A tryptophan on a helix near the N-terminus is the most distinctive residue of this site on the target, the FAD assembly factor SdhE from Cardiobacteriaceae. The binder is a nanobody (VHH). All structures and binding effects here are computed predictions, and experiments might show something different.

Target sequence: MNPRLAWLSRRGIKELDIVLQSYLQDDYADAPPAEQQAFASLLEYQDPDILDRLFHGVEDSNAQIAALVVRLRGR

Starting nanobody: EVQLVESGGGLVKPGGSLRLSCAASGRSISTANLAWFRQAPGKEREFVSAIFWDGETLYADSVKGRFTISRDNAKNSLYLQMNSLRAEDTAVYYCAARVYLYLGGTRWSEVYWGQGTLVTVSS

The two are predicted to dock like this:
């Protein structure tokens, strides 16, 4: 477990925490390097921007983040 | 609206100890998730340790067993006890607080940073 990512994944918002922490726990280690980088980049966003992409249909202009978001939505 | 002020940095010999403090003002940090980061010259800021509102703690592998994070909600403060210091621990240490806001019926978080305190470990 990467402690920096664990810190960043715990936002204190239930719907974010469920998605982000389960991905970190279950999927991150086995993900391709490009997806791992996209996850780290997504965690640098402000909470409303993450919520918009995950739950409100906003598409990210970065193709790797957009692909990651599709996978996060399917969880 | 949260101010964080670090103190306790200084010059110490290898093997020595320091205790860093981070005093918060403007808002109670009792429900905040708190962390220490550090930045050595020419390097990116790196995670050191965190303590969450529920008391759970995290440590970077490089500091496990030597550093202890703690909080005192009554004093609105965060601490880092640093023992067995090494030259590679030399850095500016920053405290961080993830504080929760409630606006328009939506809760979100903001991270506030202190200005840093310099720790130098040298013979």
């Amino acid at each position: 477990m990467n402690p920096r990512l664990a810190w960043l994944s715990r936002r204190g918002i239930k719907e974010l925490d469920i998605v982000l922490q389960s991905y970190l726990q279950d999927d991150y280690a086995d993900a391709p390097p490009a997806e791992q980088q996209a996850f780290a980049s997504l965690l640098e966003y402000q909470d409303p921007d993450i919520l918009d992409r995950l739950f409100h249909g906003v598409e990210d202009s970065n193709a790797q983040i957009a692909a990651l978001v599709v996978r996060l939505r399917g969880r | 609206e949260v101010q964080l002020v670090e103190s306790g940095g200084g010059l110490v010999k290898p093997g020595g100890s320091l205790r860093l403090s981070c005093a918060a003002s403007g808002r109670s940090i009792s429900t905040a998730n708190l962390a220490w980061f550090r930045q050595a010259p020419g390097k990116e800021r790196e995670f050191v340790s965190a303590i969450f509102w529920d008391g759970e703690t995290l440590y970077a592998d490089s500091v496990k067993g030597r550093f202890t994070i703690s909080r005192d909600n009554a004093k609105n403060s965060l601490y880092l006890q640093m023992n067995s210091l090494r030259a590679e621990d030399t850095a500016v240490y920053y405290c961080a607080a993830r504080v929760y806001l409630y606006l328009g019926g939506t809760r979100w978080s903001e991270v506030y940073w202190g200005q840093g305190t310099l720790v130098t470990v040298s013979s």

Residues are numbered sequentially along each chain, not by an antibody scheme. At the start, the target's W7 is surrounded by the binder's N33 and A35 (CDR1), F37 and F47 (framework), A50 and F52 (CDR2), and R98 (CDR3). Binder D54 and E56 form salt bridges with target R10, while CDR3 reaches the target's R11, G12, D47 and P48. Each mutant is made from the running best and compared with it.

## Mutant 1: W108M

W108M, in CDR3, leaves predicted binding about the same. The tryptophan lies against target D47 and P48, whereas methionine touches only P48, and binder F37 loses contact with target W7. The large ring seems dispensable, but the starting design remains the running best.

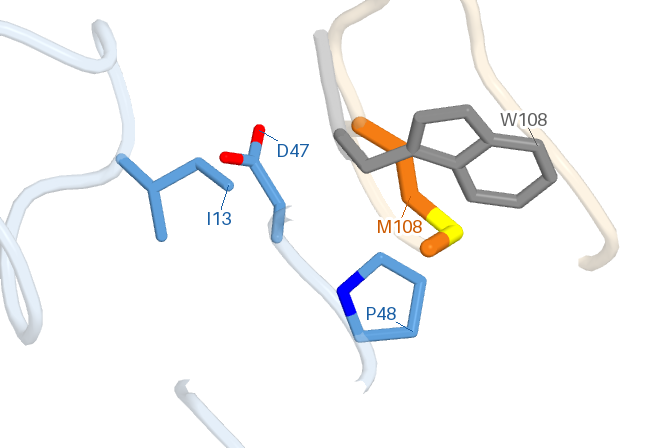
W108M beside target I13, D47 and P48, with the old side chain in gray, the new one in orange and target residues in blue. Dashes in these pictures mark polar contacts in a single prediction; the description keeps to bonds found in a majority of the models.

## Mutant 2: Y100V

With Y100V, in CDR3, the modelled interface improves greatly. Tyrosine rests against target R11 and G12; valine keeps only the G12 contact, and binder N33 gains a hydrogen bond to the backbone of target R10. The smaller side chain may let this target loop settle closer to the nanobody. This mutant becomes the running best.

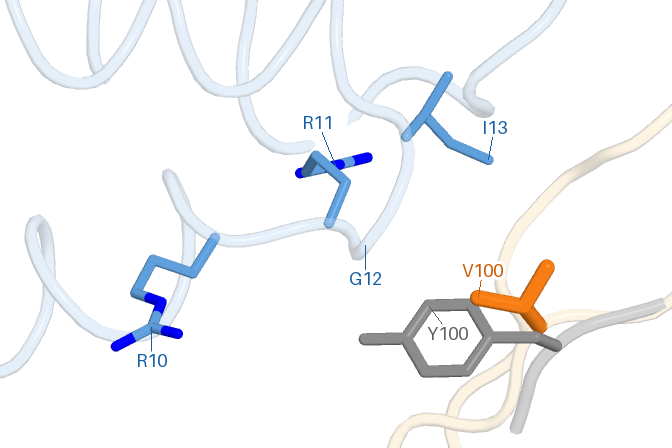
Y100V with target R10, R11, G12 and I13.

## Mutant 3: A35W/A50M

The CDR1 and CDR2 double mutant A35W/A50M is predicted to bind far more weakly. Both alanines touch target W7, and the mutant cannot be placed reliably on the target. Larger side chains probably fill the space that W7 needs, although their separate effects are unknown. Neither mutation is kept.

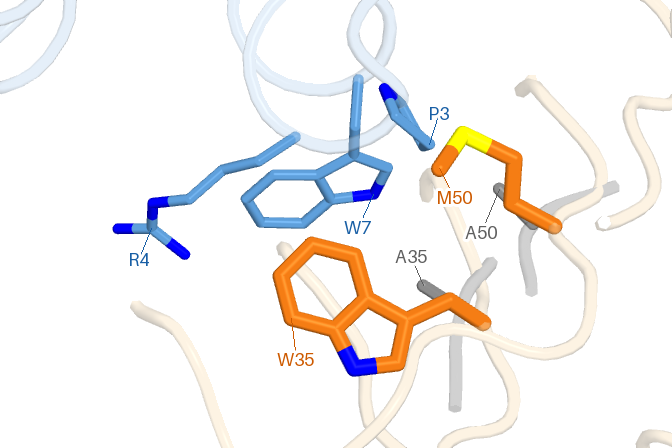
A35W/A50M with target P3, R4 and W7.

## Mutant 4: A35N

A35N makes the modelled interface deteriorate sharply. Asparagine touches target W7 as alanine does, and binder L58 even gains a contact with that ring, so the contacts alone do not explain the loss. One possibility is that burying a larger, polar amide without hydrogen-bond partners is costly. Alanine stays.

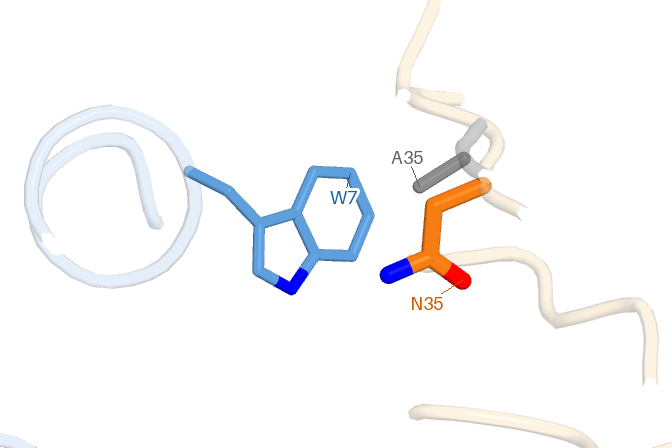
A35N next to target W7.

## Mutant 5: R98M

R98M, in CDR3, makes no appreciable difference to predicted binding. Methionine preserves arginine's contacts with target W7 and R11 and removes a positive charge close to R11. Binder V100 also picks up target I13, and binder S109 meets target R11. Relieving like-charge repulsion might be expected to help, but packing may matter more here than charge. The running best keeps R98.

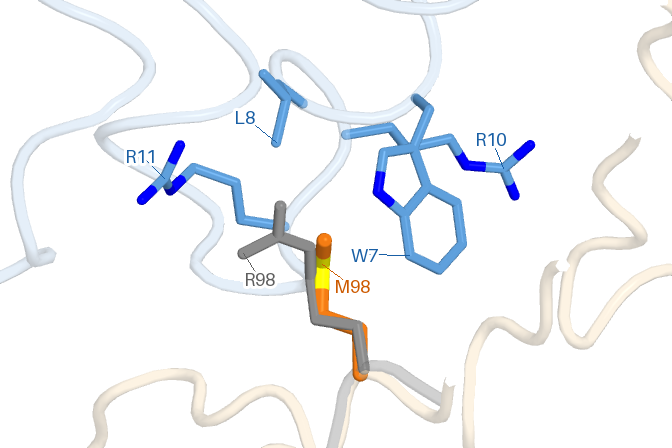
R98M among target W7, L8, R10 and R11.

## Mutant 6: F52M/R98G

Combining F52M in CDR2 with R98G in CDR3 gives much weaker predicted binding. In the running best, F52 lies against target W7 and R10, and R98 against target W7 and R11. The mutant's placement is too uncertain to read contacts from. Losing an aromatic ring and an entire side chain plausibly leaves W7 poorly enclosed, but neither mutation can be singled out, and both are dropped.

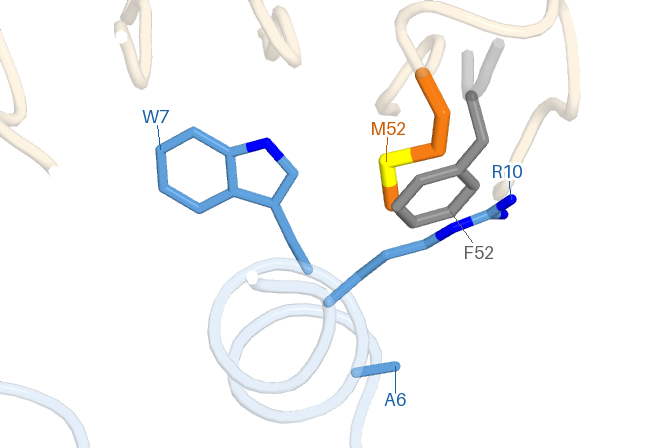
F52M with target A6, W7 and R10.

## Mutant 7: W108Y

After W108Y, the modelled interface is about as good as before. Like methionine, tyrosine holds on to target P48 and gives up D47. Several sizeable side chains can apparently cover the proline's nonpolar ring. The running best is unchanged.

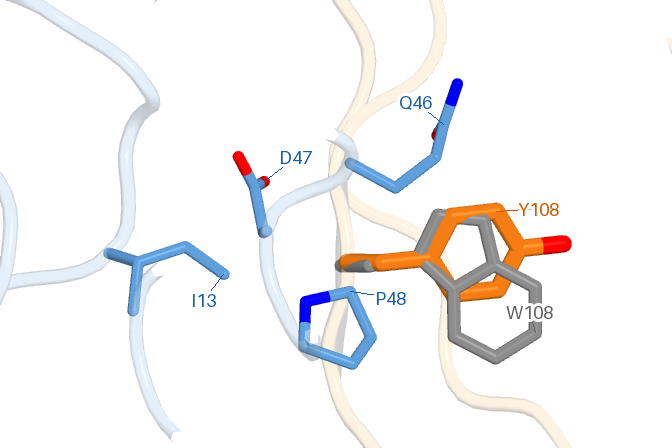
W108Y near target I13, Q46, D47 and P48.

## Mutant 8: N33L/F52L

The N33L/F52L mutant is predicted to bind much more weakly and is set aside. Binder N33 touches target W7 and hydrogen-bonds to the backbone of target R10, and binder F52 contacts both residues. No dependable structure emerges for the mutant complex. A leucine side chain supplies neither a hydrogen bond nor a flat aromatic face, so either mutation, or both, could be responsible.

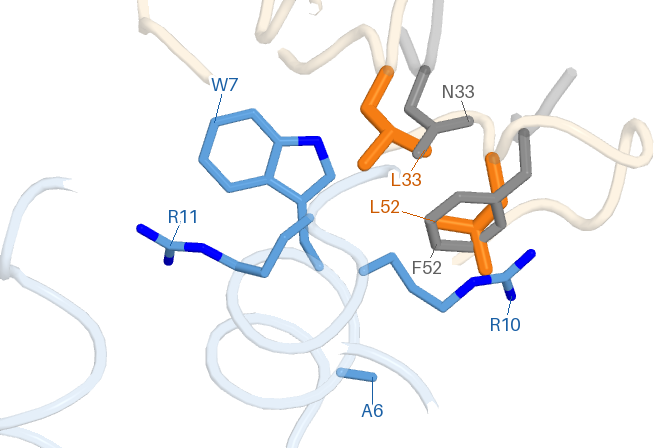
N33L/F52L with target A6, W7, R10 and R11.

## Mutant 9: L103S

L103S, in CDR3, improves the modelled interface. Neither leucine nor serine makes lasting contact with the target, yet binder V100 now touches target I13, and binder S109 gains a hydrogen bond to the backbone of target R11. The effect is presumably indirect, perhaps through the shape of CDR3. L103S joins Y100V in the running best.

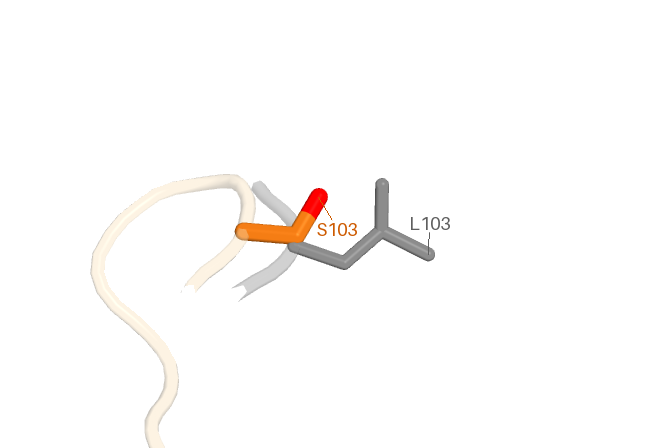
L103S, with no target residue near enough to be drawn.

## Mutant 10: A35Y

With A35Y, the nanobody is predicted to bind far more weakly. Tyrosine still touches target W7, but binder N33 and A50 lose that ring, and binder F47 loses target R4. A new salt bridge from binder R107 to target E15 does not compensate. The bulky ring probably displaces W7, which fits the results for the other enlargements of A35. The mutation is not carried forward.

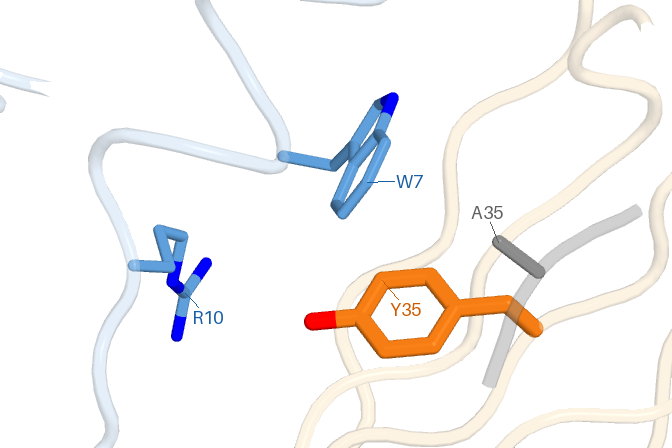
A35Y beside target W7 and R10.

## Mutant 11: R107I

Predicted binding holds roughly level with R107I, in CDR3. Arginine and isoleucine both lie against target I13, suggesting that a nonpolar surface is enough for this contact. Binder V100 loses target I13, and binder S109 loses its hydrogen bond to the backbone of target R11, at no evident net cost. The running best retains R107.

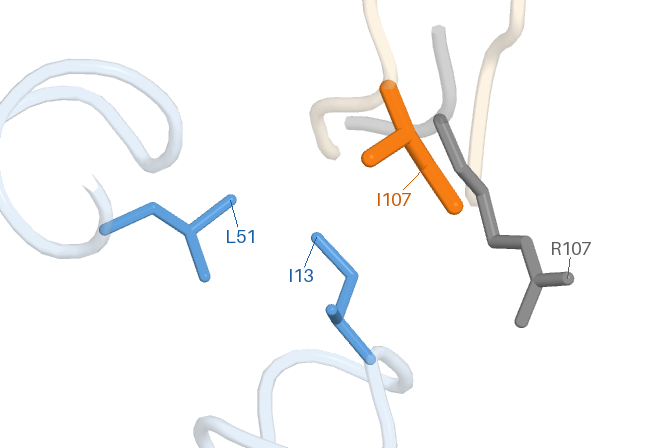
R107I with target I13 and L51.

## Mutant 12: S109E

S109E, also in CDR3, causes a large deterioration of the modelled interface. Serine hydrogen-bonds to target D47 through both its side chain and its backbone, and also to the backbone of target R11. Glutamate makes only a backbone hydrogen bond to target Q46. Other contacts rearrange: binder R98 and R107 find new bonds to the target backbone, while binder N33 loses its own and V100 leaves target G12. A longer, negative side chain is probably a poor neighbour for the acidic D47, and serine stays.

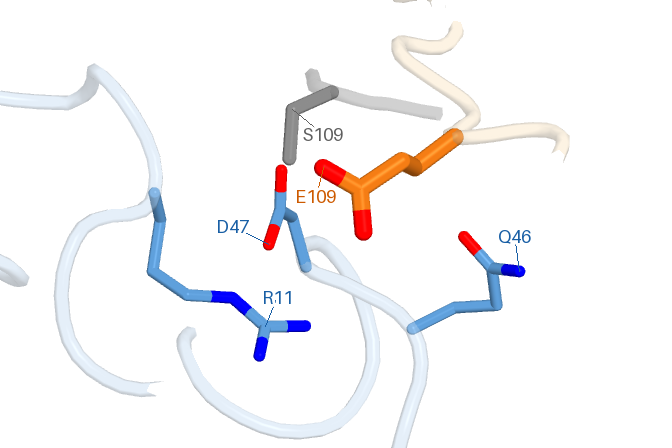
S109E with target R11, Q46 and D47.

## Mutant 13: L58F/Y59L

The CDR2 mutant L58F/Y59L is predicted to bind more weakly. Phenylalanine keeps leucine's contact with target A6 and adds target M1 and P3, while binder residue 59 only grazes P3 before and after. Binder R107 also pairs with target E15, and binder V111 reaches target W7. These gains do not explain the outcome, which cannot be assigned to either mutation. Neither is kept.

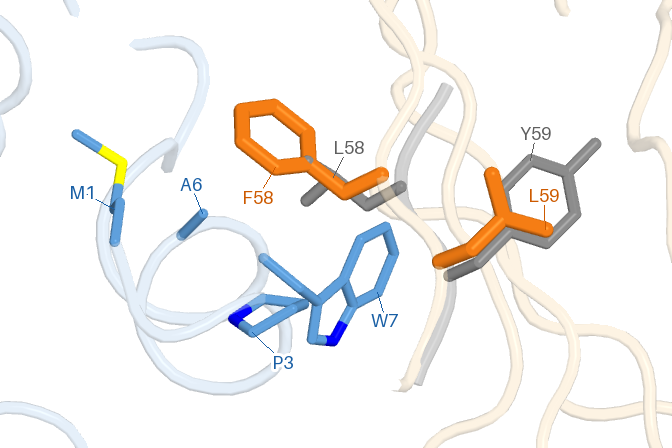
L58F/Y59L with target M1, P3, A6 and W7.

## Mutant 14: W53D/L58V

The CDR2 mutant W53D/L58V is predicted to bind more tightly. Where tryptophan only brushes target R10, aspartate forms a salt bridge with it, and valine contacts target P3 in place of leucine's A6. Elsewhere, binder F52 gains target A6, binder R98 hydrogen-bonds to the backbone of target R10, and binder R107 pairs with target E15. Extra negative charge beside the arginine and less bulk against the helix could both contribute. Both mutations enter the running best.

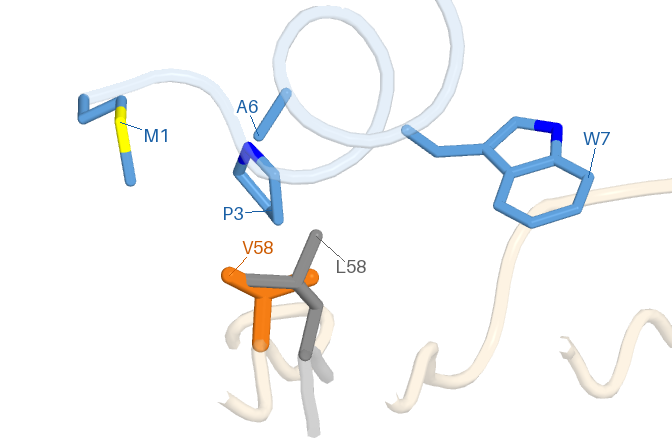
L58V with target M1, P3, A6 and W7.

## Mutant 15: D54T/V58L

With D54T/V58L, again in CDR2, the modelled interface deteriorates. Threonine replaces a salt bridge to target R10 with a hydrogen bond, and the restored leucine touches target A6 instead of P3. Binder F52 loses target A6, binder R98 loses its bond to the target R10 backbone, and binder V111 leaves target W7. Reduced charge, added bulk or both may be the cause. The running best keeps D54 and V58.

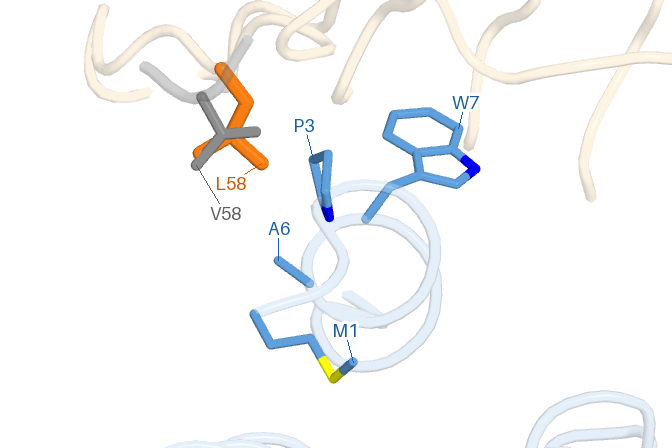
V58L with target M1, P3, A6 and W7.

## Mutant 16: F52T

F52T leads to far weaker predicted binding. Phenylalanine spans target A6, W7 and R10, whereas threonine reaches only R10. This single mutation suggests that the broad ring is needed to cover the helix, consistent with both double mutants that replace it. Phenylalanine stays.

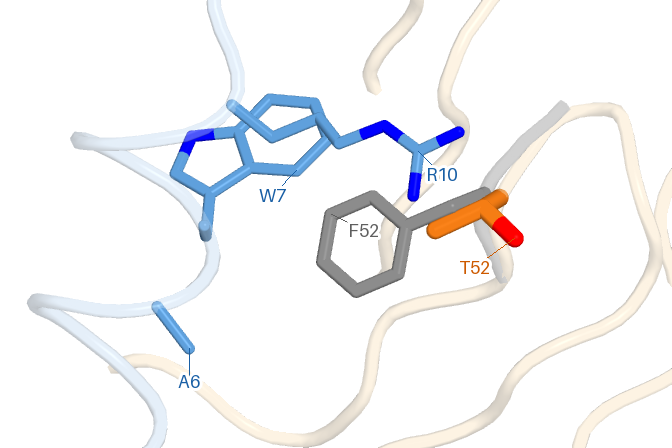
F52T with target A6, W7 and R10.

## The overall best design

The best design is mutant 14, which carries W53D/L58V/Y100V/L103S relative to the start. It is predicted to bind far more tightly than the starting nanobody, and its interface is modelled with confidence.

Final sequence: EVQLVESGGGLVKPGGSLRLSCAASGRSISTANLAWFRQAPGKEREFVSAIFDDGETVYADSVKGRFTISRDNAKNSLYLQMNSLRAEDTAVYYCAARVVLYSGGTRWSEVYWGQGTLVTVSS

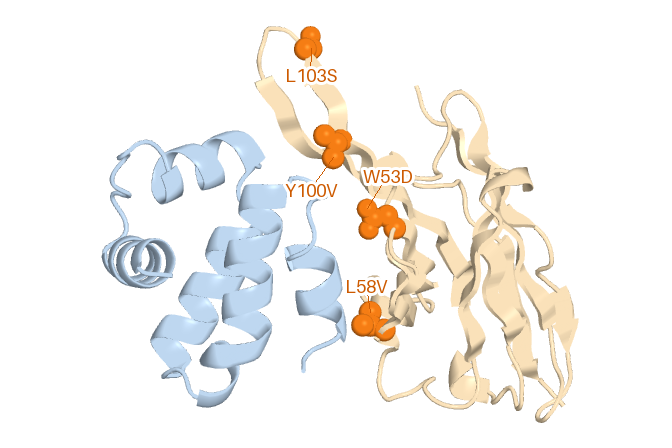
The whole final complex, with the target in pale blue, the binder in pale orange and the side chains that differ from the start as orange spheres.

## What this target wants from a binder

Above all, the predictions favor a pocket that encloses target W7 while leaving it room. In the binder, small A35 and A50 sit alongside aromatic F37, F47 and F52, with N33, R98 and V111 completing the lining. Around target R10, they favor acidic side chains at binder positions 53, 54 and 56, with N33 bonding to the target backbone. The support for binder D53 and D54 comes only from double mutants that also change position 58, and E56 is never varied.

In the binder's CDR3, the predictions favor a compact valine at 100 against target G12, a serine at 109 to hydrogen-bond with target D47, and serine over leucine at 103, away from direct contact. Binder positions 98, 107 and 108 tolerate the largely nonpolar, sizeable replacements tried singly.

The changes to avoid, according to the predictions, are enlarging binder A35, removing the ring of F52 and putting a long acidic side chain at 109. Added contacts are no guarantee of improvement: the best modelled interface has smaller side chains than the start at every position that differs.